The problem at this site is how to cover a greasy surface while satisfying the charges beside it. The target, a FliG N-terminal domain-containing protein from an unclassified Rhodobacter, presents leucine, methionine and valine on its helices, with acidic side chains, glutamines and a lysine close by. The binder is a helical miniprotein of 79 residues.

Target sequence: MSIQYNAQKTELGLLNIFGLEATLRALSIPKIIEMLQQDPDLARECLALVAQQALSEKQADLLIKRIAPMPVDYLIELIQMHNEAVEEG

Starting binder: SSKSAREYLKEMIKLYLEFKREVRGDEDGKKYIEEFSKIIDEALDEVLRAPNPEERVKALEEALDRAEEIVKKYRKEKQ

Backbone model:
Amino acid sequence: MSIQYNAQKTELGLLNIFGLEATLRALSIPKIIEMLQQDPDLARECLALVAQQALSEKQADLLIKRIAPMPVDYLIELIQMHNEAVEEG
Amino acid sequence: SSKSAREYLKEMIKLYLEFKREVRGDEDGKKYIEEFSKIIDEALDEVLRAPNPEERVKALEEALDRAEEIVKKYRKEKQ
């Protein structure tokens, strides 16, 4: 249903305001997805490290705190949605 | 040295982002950015397959060394 898609699109917009796009630029998006699928704890730590290097301290803290409670499958879907938007642009 | 895998990864990402800024707008640097990105991807593959923490550290340490050589090659060409 389009309600779920719209909620995900809104969440992605918020994450990009917190710097998700800038964080993902430092790593290959297919690699991040593979890491989330194979070793989610390592993948989350990698994302946190990249965010801390790519963003201001405040932005990195907001982003890391926002994604920490997300189920891995949901986070993967958001990153895939971002990747599809980048490839269309 | 007794750096952790986390510390090597942090240093490598910091170097990559700094290098991207240094190379920005320089077409001669594009191949070096691509090589650096490939080093990161290969190191992460090795980390995912590593059987223990020591192999993770080794993979990332070697990747950082290779990445530093890429940066040095670029800088020598630009002198």

All the structures and binding outcomes here are computed, not measured.

At the start, the binder's first helix lays Leu9, Lys10, Ile13 and Leu17 along the target's stretch from Cys46 to Ala54. Its second helix brings Leu44 and Leu48 against target Met35. Binder Arg6, Asp45 and Arg56 form salt bridges with target Glu45, Lys31 and Asp39, respectively. Each round makes one change to the binder and is compared with the reference, the best design so far.

The predicted outcome of Ser2Asn is essentially no change in engagement of the target. The position lies in the loop at the binder's N-terminus, where neither side chain makes a lasting contact. The starting design remains the reference.

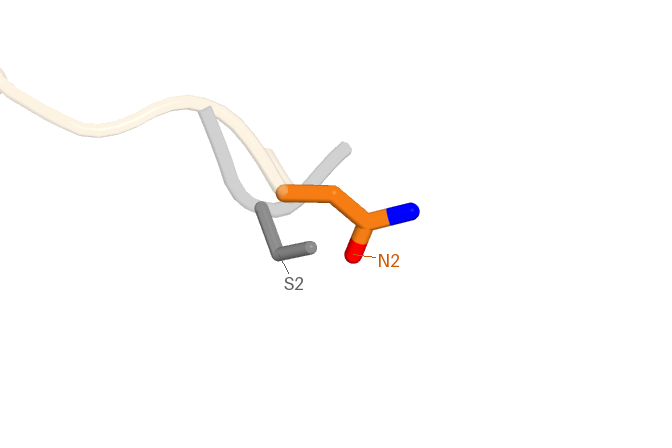
Ser2Asn, with no target residue near enough to draw; close-ups show the old side chain in gray, the new one in orange and target residues in blue. Throughout, dashed lines are the polar contacts of just the one model drawn; the text follows the consensus of the predictions, so the two can differ.

Lys20Leu is predicted to make the binder less potent. The lysine, on the first helix, only grazes target Arg25, yet with leucine the complex has no reliable placement. So light a contact hardly explains the loss, and the lysine stays.

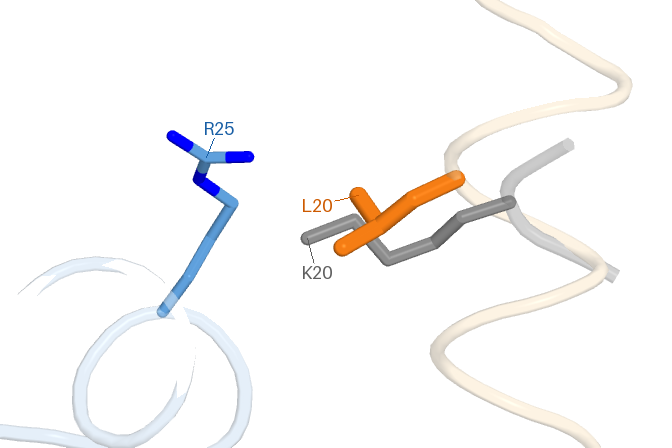
Lys20Leu beside target Arg25.

The binder carrying Lys10Gln roughly matches the reference in modelled binding. Both side chains rest on target Leu49 from the first helix, suggesting that a long polar residue can do this job without a charge. The change is not kept.

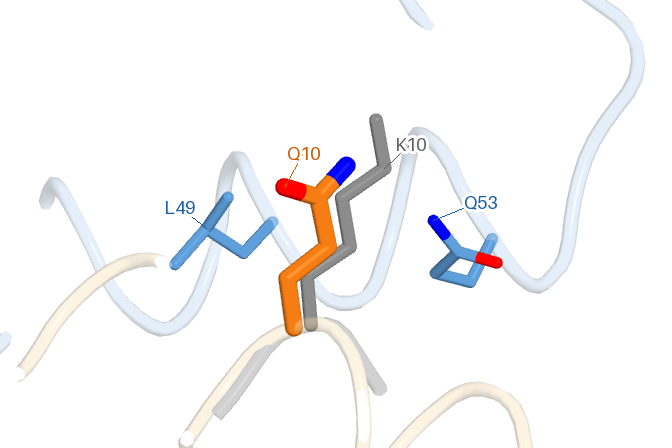
Lys10Gln with target Leu49 and Gln53.

With Lys14Glu, the binder is expected to bind about as before. One turn further along the helix, the lysine just brushes target Gln53, whereas glutamate lies against it. That neutral amide apparently accepts either charge in this design, and the reference stands.

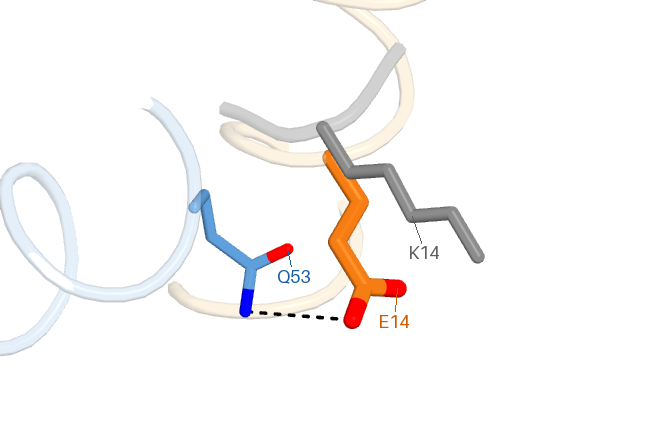
Lys14Glu next to target Gln53.

Leu48Met makes the binder stickier toward the target in the prediction. On the second helix, leucine contacts target Glu34 and Met35; methionine keeps Met35 and exchanges Glu34 for Asp39. Elsewhere, binder Val47 meets target Leu42 and binder Lys14 settles on Gln53, while binder Leu44 leaves Lys31. The longer, unbranched side chain may let the helix seat more comfortably. This variant becomes the reference.

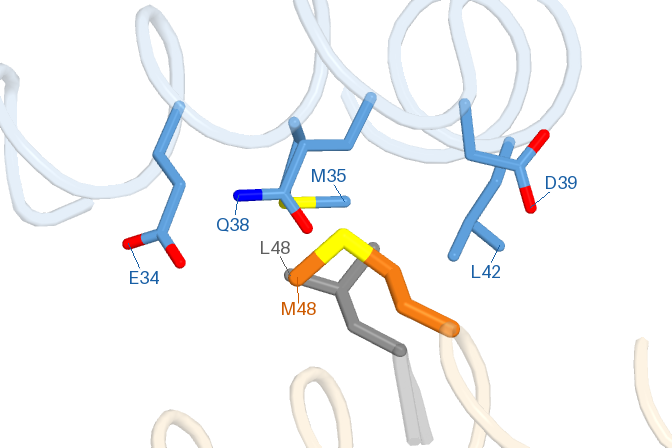
Leu48Met among target Glu34, Met35, Gln38, Asp39 and Leu42.

Added to that design, Arg6Thr may well tighten binding, according to the calculation. The arginine, early in the first helix, touches target Leu49 and forms a salt bridge with Glu45. Threonine gives up both interactions but still lies against Glu45 and hydrogen-bonds to it. Binder Ile13 now reaches target Leu49, and binder Lys10 and Lys14 gain main-chain hydrogen bonds to target Gln53. The shorter side chain plausibly lets the helix draw closer, which could be worth more than an exposed ion pair. The new reference carries both Thr6 and Met48.

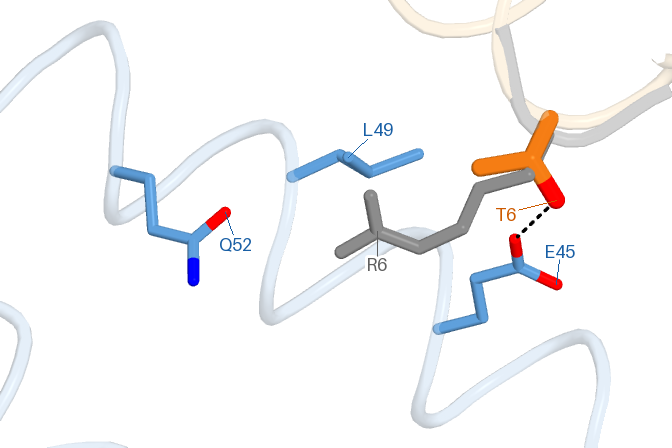
Arg6Thr with target Glu45, Leu49 and Gln52.

The computed outcome of Leu44Ile is a large loss of engagement. Leucine presses on target Met35 from the second helix, while the isoleucine variant finds no convincing binding mode. The two are isomers, so shape is the likely cause: isoleucine branches next to the backbone and is less comfortable in a helix. Leu44 is retained.

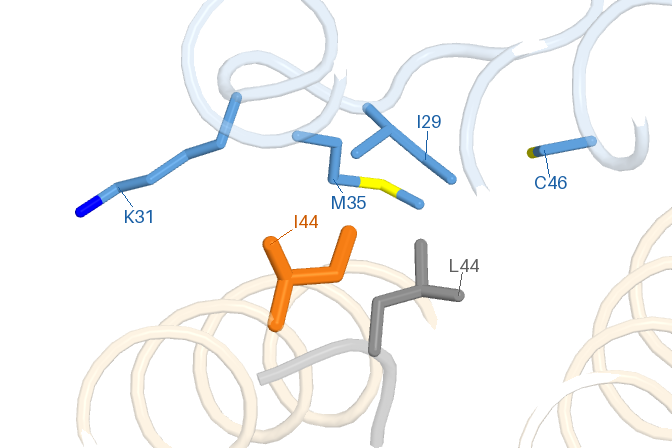
Leu44Ile amid target Ile29, Lys31, Met35 and Cys46.

Lys10Leu renders the binder much less potent in the prediction. In the reference, the lysine covers target Leu49 and its main chain bonds to Gln53; with leucine, the docking becomes uncertain. Since glutamine was tolerated earlier, the missing polar tip or the branched shape is a likelier culprit than the missing charge. The change is dropped.

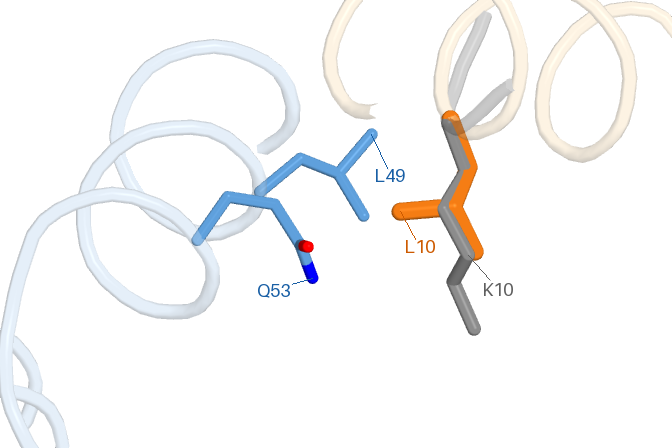
Lys10Leu alongside target Leu49 and Gln53.

The binder carrying Arg56Lys falls short of the reference in predicted binding. Arginine reaches from the third helix to form a salt bridge with target Asp39, which lysine scarcely touches. The bond from binder Lys14 to target Gln53 also disappears. The charge is the same, so arginine's extra reach and broad guanidinium group probably matter, and it stays.

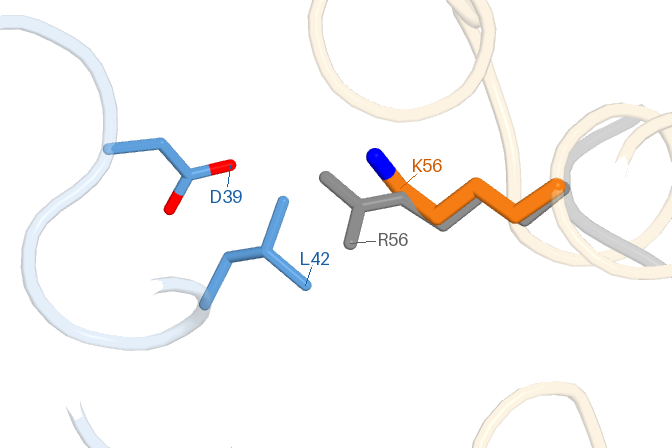
Arg56Lys near target Asp39 and Leu42.

With Lys14Ser, the binder is expected to bind far less avidly. Serine keeps only a glancing contact with target Gln53, without the hydrogen bond. Binder Lys10 loses its own bond to Gln53, binder Ile13 slips off target Leu49, and binder Met48 leaves Asp39. A short residue with weak helix preference may loosen the whole fit, so the reference is unchanged.

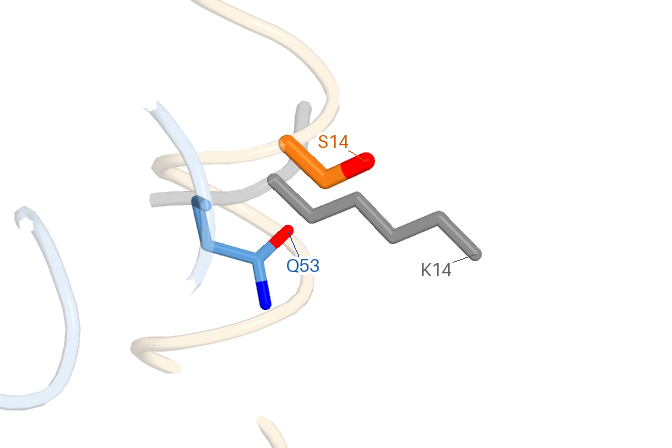
Lys14Ser beside target Gln53.

Asp45Ala leaves the modelled binder much less sticky. The aspartate, on the second helix, pairs with target Lys31 while sitting close to the like charge of Glu34. Alanine removes both attraction and repulsion, and no dependable complex emerges. The salt bridge seems to outweigh the awkward neighbour, and Asp45 remains.

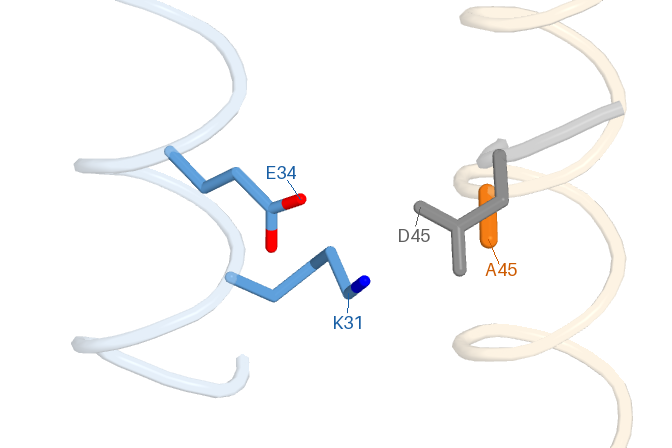
Asp45Ala with target Lys31 and Glu34.

On its own, Ile13Val is predicted to bind far less tightly than the reference. Isoleucine sits mid-way along the first helix against target Leu49, Val50 and Gln53. Valine is only one carbon smaller, yet the binder no longer has a well-defined position. That carbon probably helps fill the hydrophobic patch, and the isoleucine is kept.

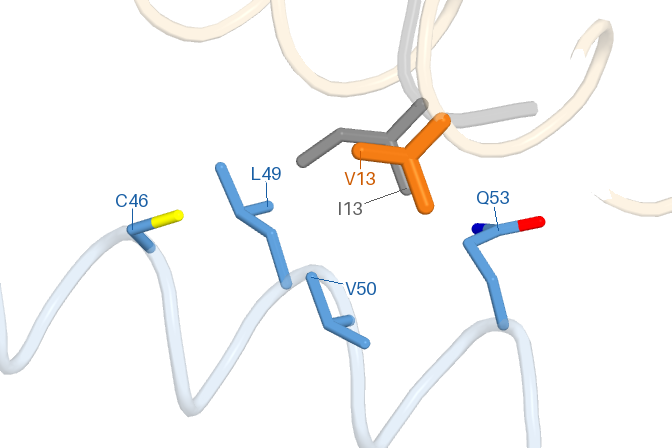
Ile13Val among target Cys46, Leu49, Val50 and Gln53.

For Lys14Arg, the predicted outcome is a steep fall in engagement. The lysine has its main-chain bond to target Gln53, whereas the arginine variant cannot be placed with confidence. Arginine preserves charge and length, so its bulkier head may be at fault, though the contacts do not settle this. Lys14 stays.

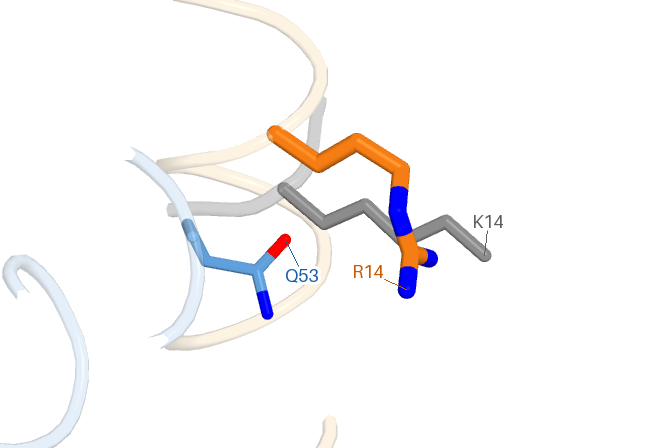
Lys14Arg next to target Gln53.

Asp41Gly is computed to make the binder far less potent. The aspartate lies against target Lys31, one turn before binder Asp45, and with glycine the complex is poorly defined. Glycine removes an acid near that lysine and also tends to destabilize helices; either could contribute. The change is discarded.

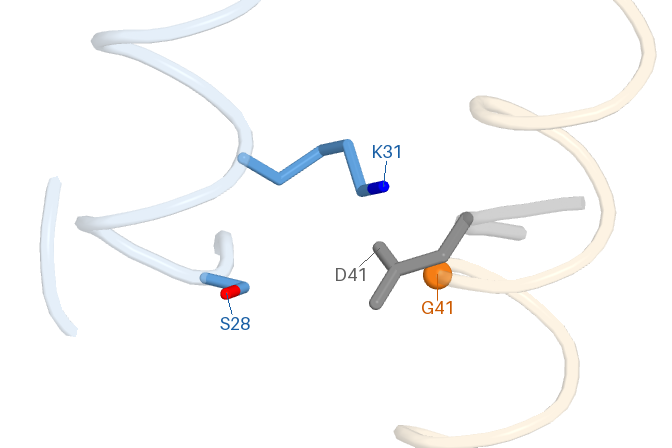
Asp41Gly with target Ser28 and Lys31.

The binder carrying Lys10Ile trails the reference badly in predicted binding. Lysine's contacts with target Leu49 and Gln53 give way to an unreliable docking, just as with leucine. Although Leu49 is greasy, this position seems to prefer a slender side chain with a polar end. The reference keeps its lysine.

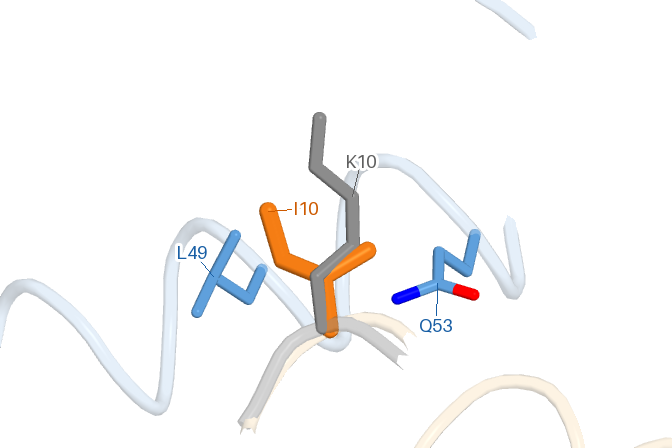
Lys10Ile, laid onto the earlier design's pose, with target Leu49 and Gln53.

With Leu17Phe, the binder may well bind more avidly, the prediction suggests. Leucine, on the first helix, contacts target Gln53 and Ala54; phenylalanine keeps both and extends to Ala26 and Val50. Binder Lys10 and Lys14 lose their bonds to Gln53, and binder Lys20 loses one it had acquired to the backbone of target Arg25. The ring probably covers enough nonpolar surface, in the room left by the small alanines, to repay those losses. Phe17 joins Thr6 and Met48 in the reference.

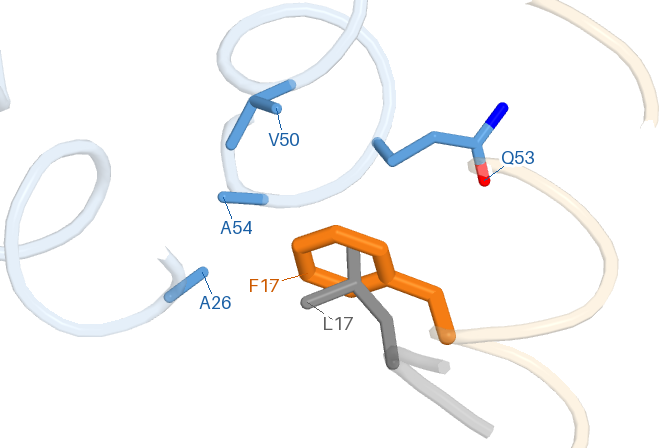
Leu17Phe among target Ala26, Val50, Gln53 and Ala54.

Asp45Phe makes the binder much less sticky in the calculation. The salt bridge to target Lys31 goes, the ring finds no stable partner, and binder Asp41 also leaves Lys31. New contacts from binder Tyr16 to target Leu27 and from binder Lys20 to the backbone of target Ala26 do not compensate. Together with the alanine result, this points to a need for the carboxylate, which is retained.

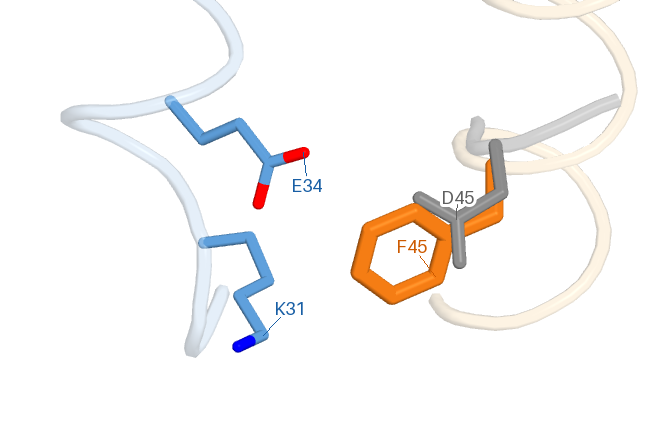
Asp45Phe beside target Lys31 and Glu34.

Taken alone, Val47Thr is expected to bind about as tightly as the reference. Both residues rest on target Leu42 from the second helix. They have nearly the same shape, and this contact apparently tolerates a hydroxyl in place of a methyl. Valine stays.

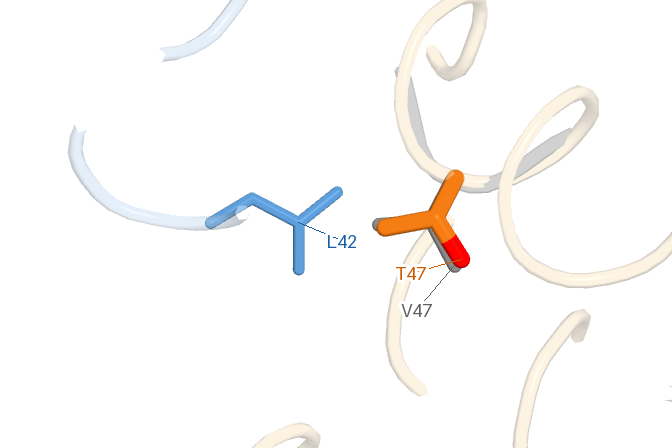
Val47Thr against target Leu42.

The best design overall therefore carries Arg6Thr, Leu17Phe and Leu48Met. It has a confidently modelled interface and is predicted to bind far better than the starting binder.

Final binder: SSKSATEYLKEMIKLYFEFKREVRGDEDGKKYIEEFSKIIDEALDEVMRAPNPEERVKALEEALDRAEEIVKKYRKEKQ

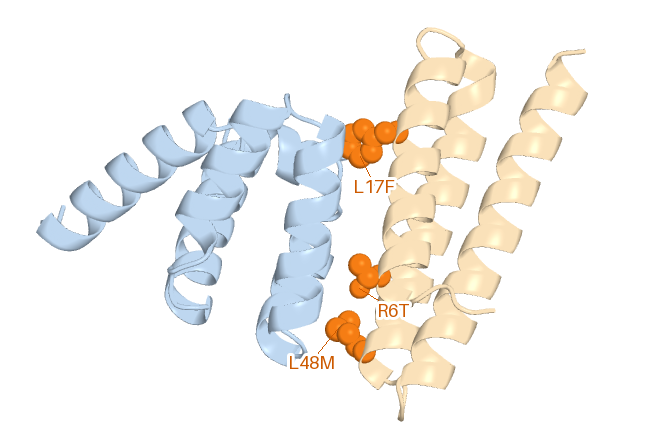
The whole final complex, with the target in pale blue, the binder in pale orange and the side chains that differ from the start as orange spheres.

For this target, the predictions favor well-fitted nonpolar side chains on two binder helices, with specific polar partners around them. On the first helix, that means Leu9 and Ile13 on target Leu49, the isoleucine also reaching Val50, and an aromatic ring at 17 spanning target Ala26, Val50 and Ala54. On the second, it means Leu44 against target Met35 and Leu42, flexible Met48 against Met35, Gln38 and Asp39, and valine or threonine at 47 on Leu42.

Around this core, they favor a small hydrogen-bonding threonine at binder position 6 for target Glu45, aspartates at 41 and 45 beside target Lys31, and arginine at 56 for target Asp39. Binder positions 10, 14 and 20 are best left as lysine, although glutamine at 10 and glutamate at 14 were tolerated in the starting design. They disfavor branched hydrophobic residues at 10 and 20, serine or arginine at 14, and removal of either aspartate. Even conservative swaps call for caution, since valine at 13, isoleucine at 44 and lysine at 56 are all predicted to weaken binding.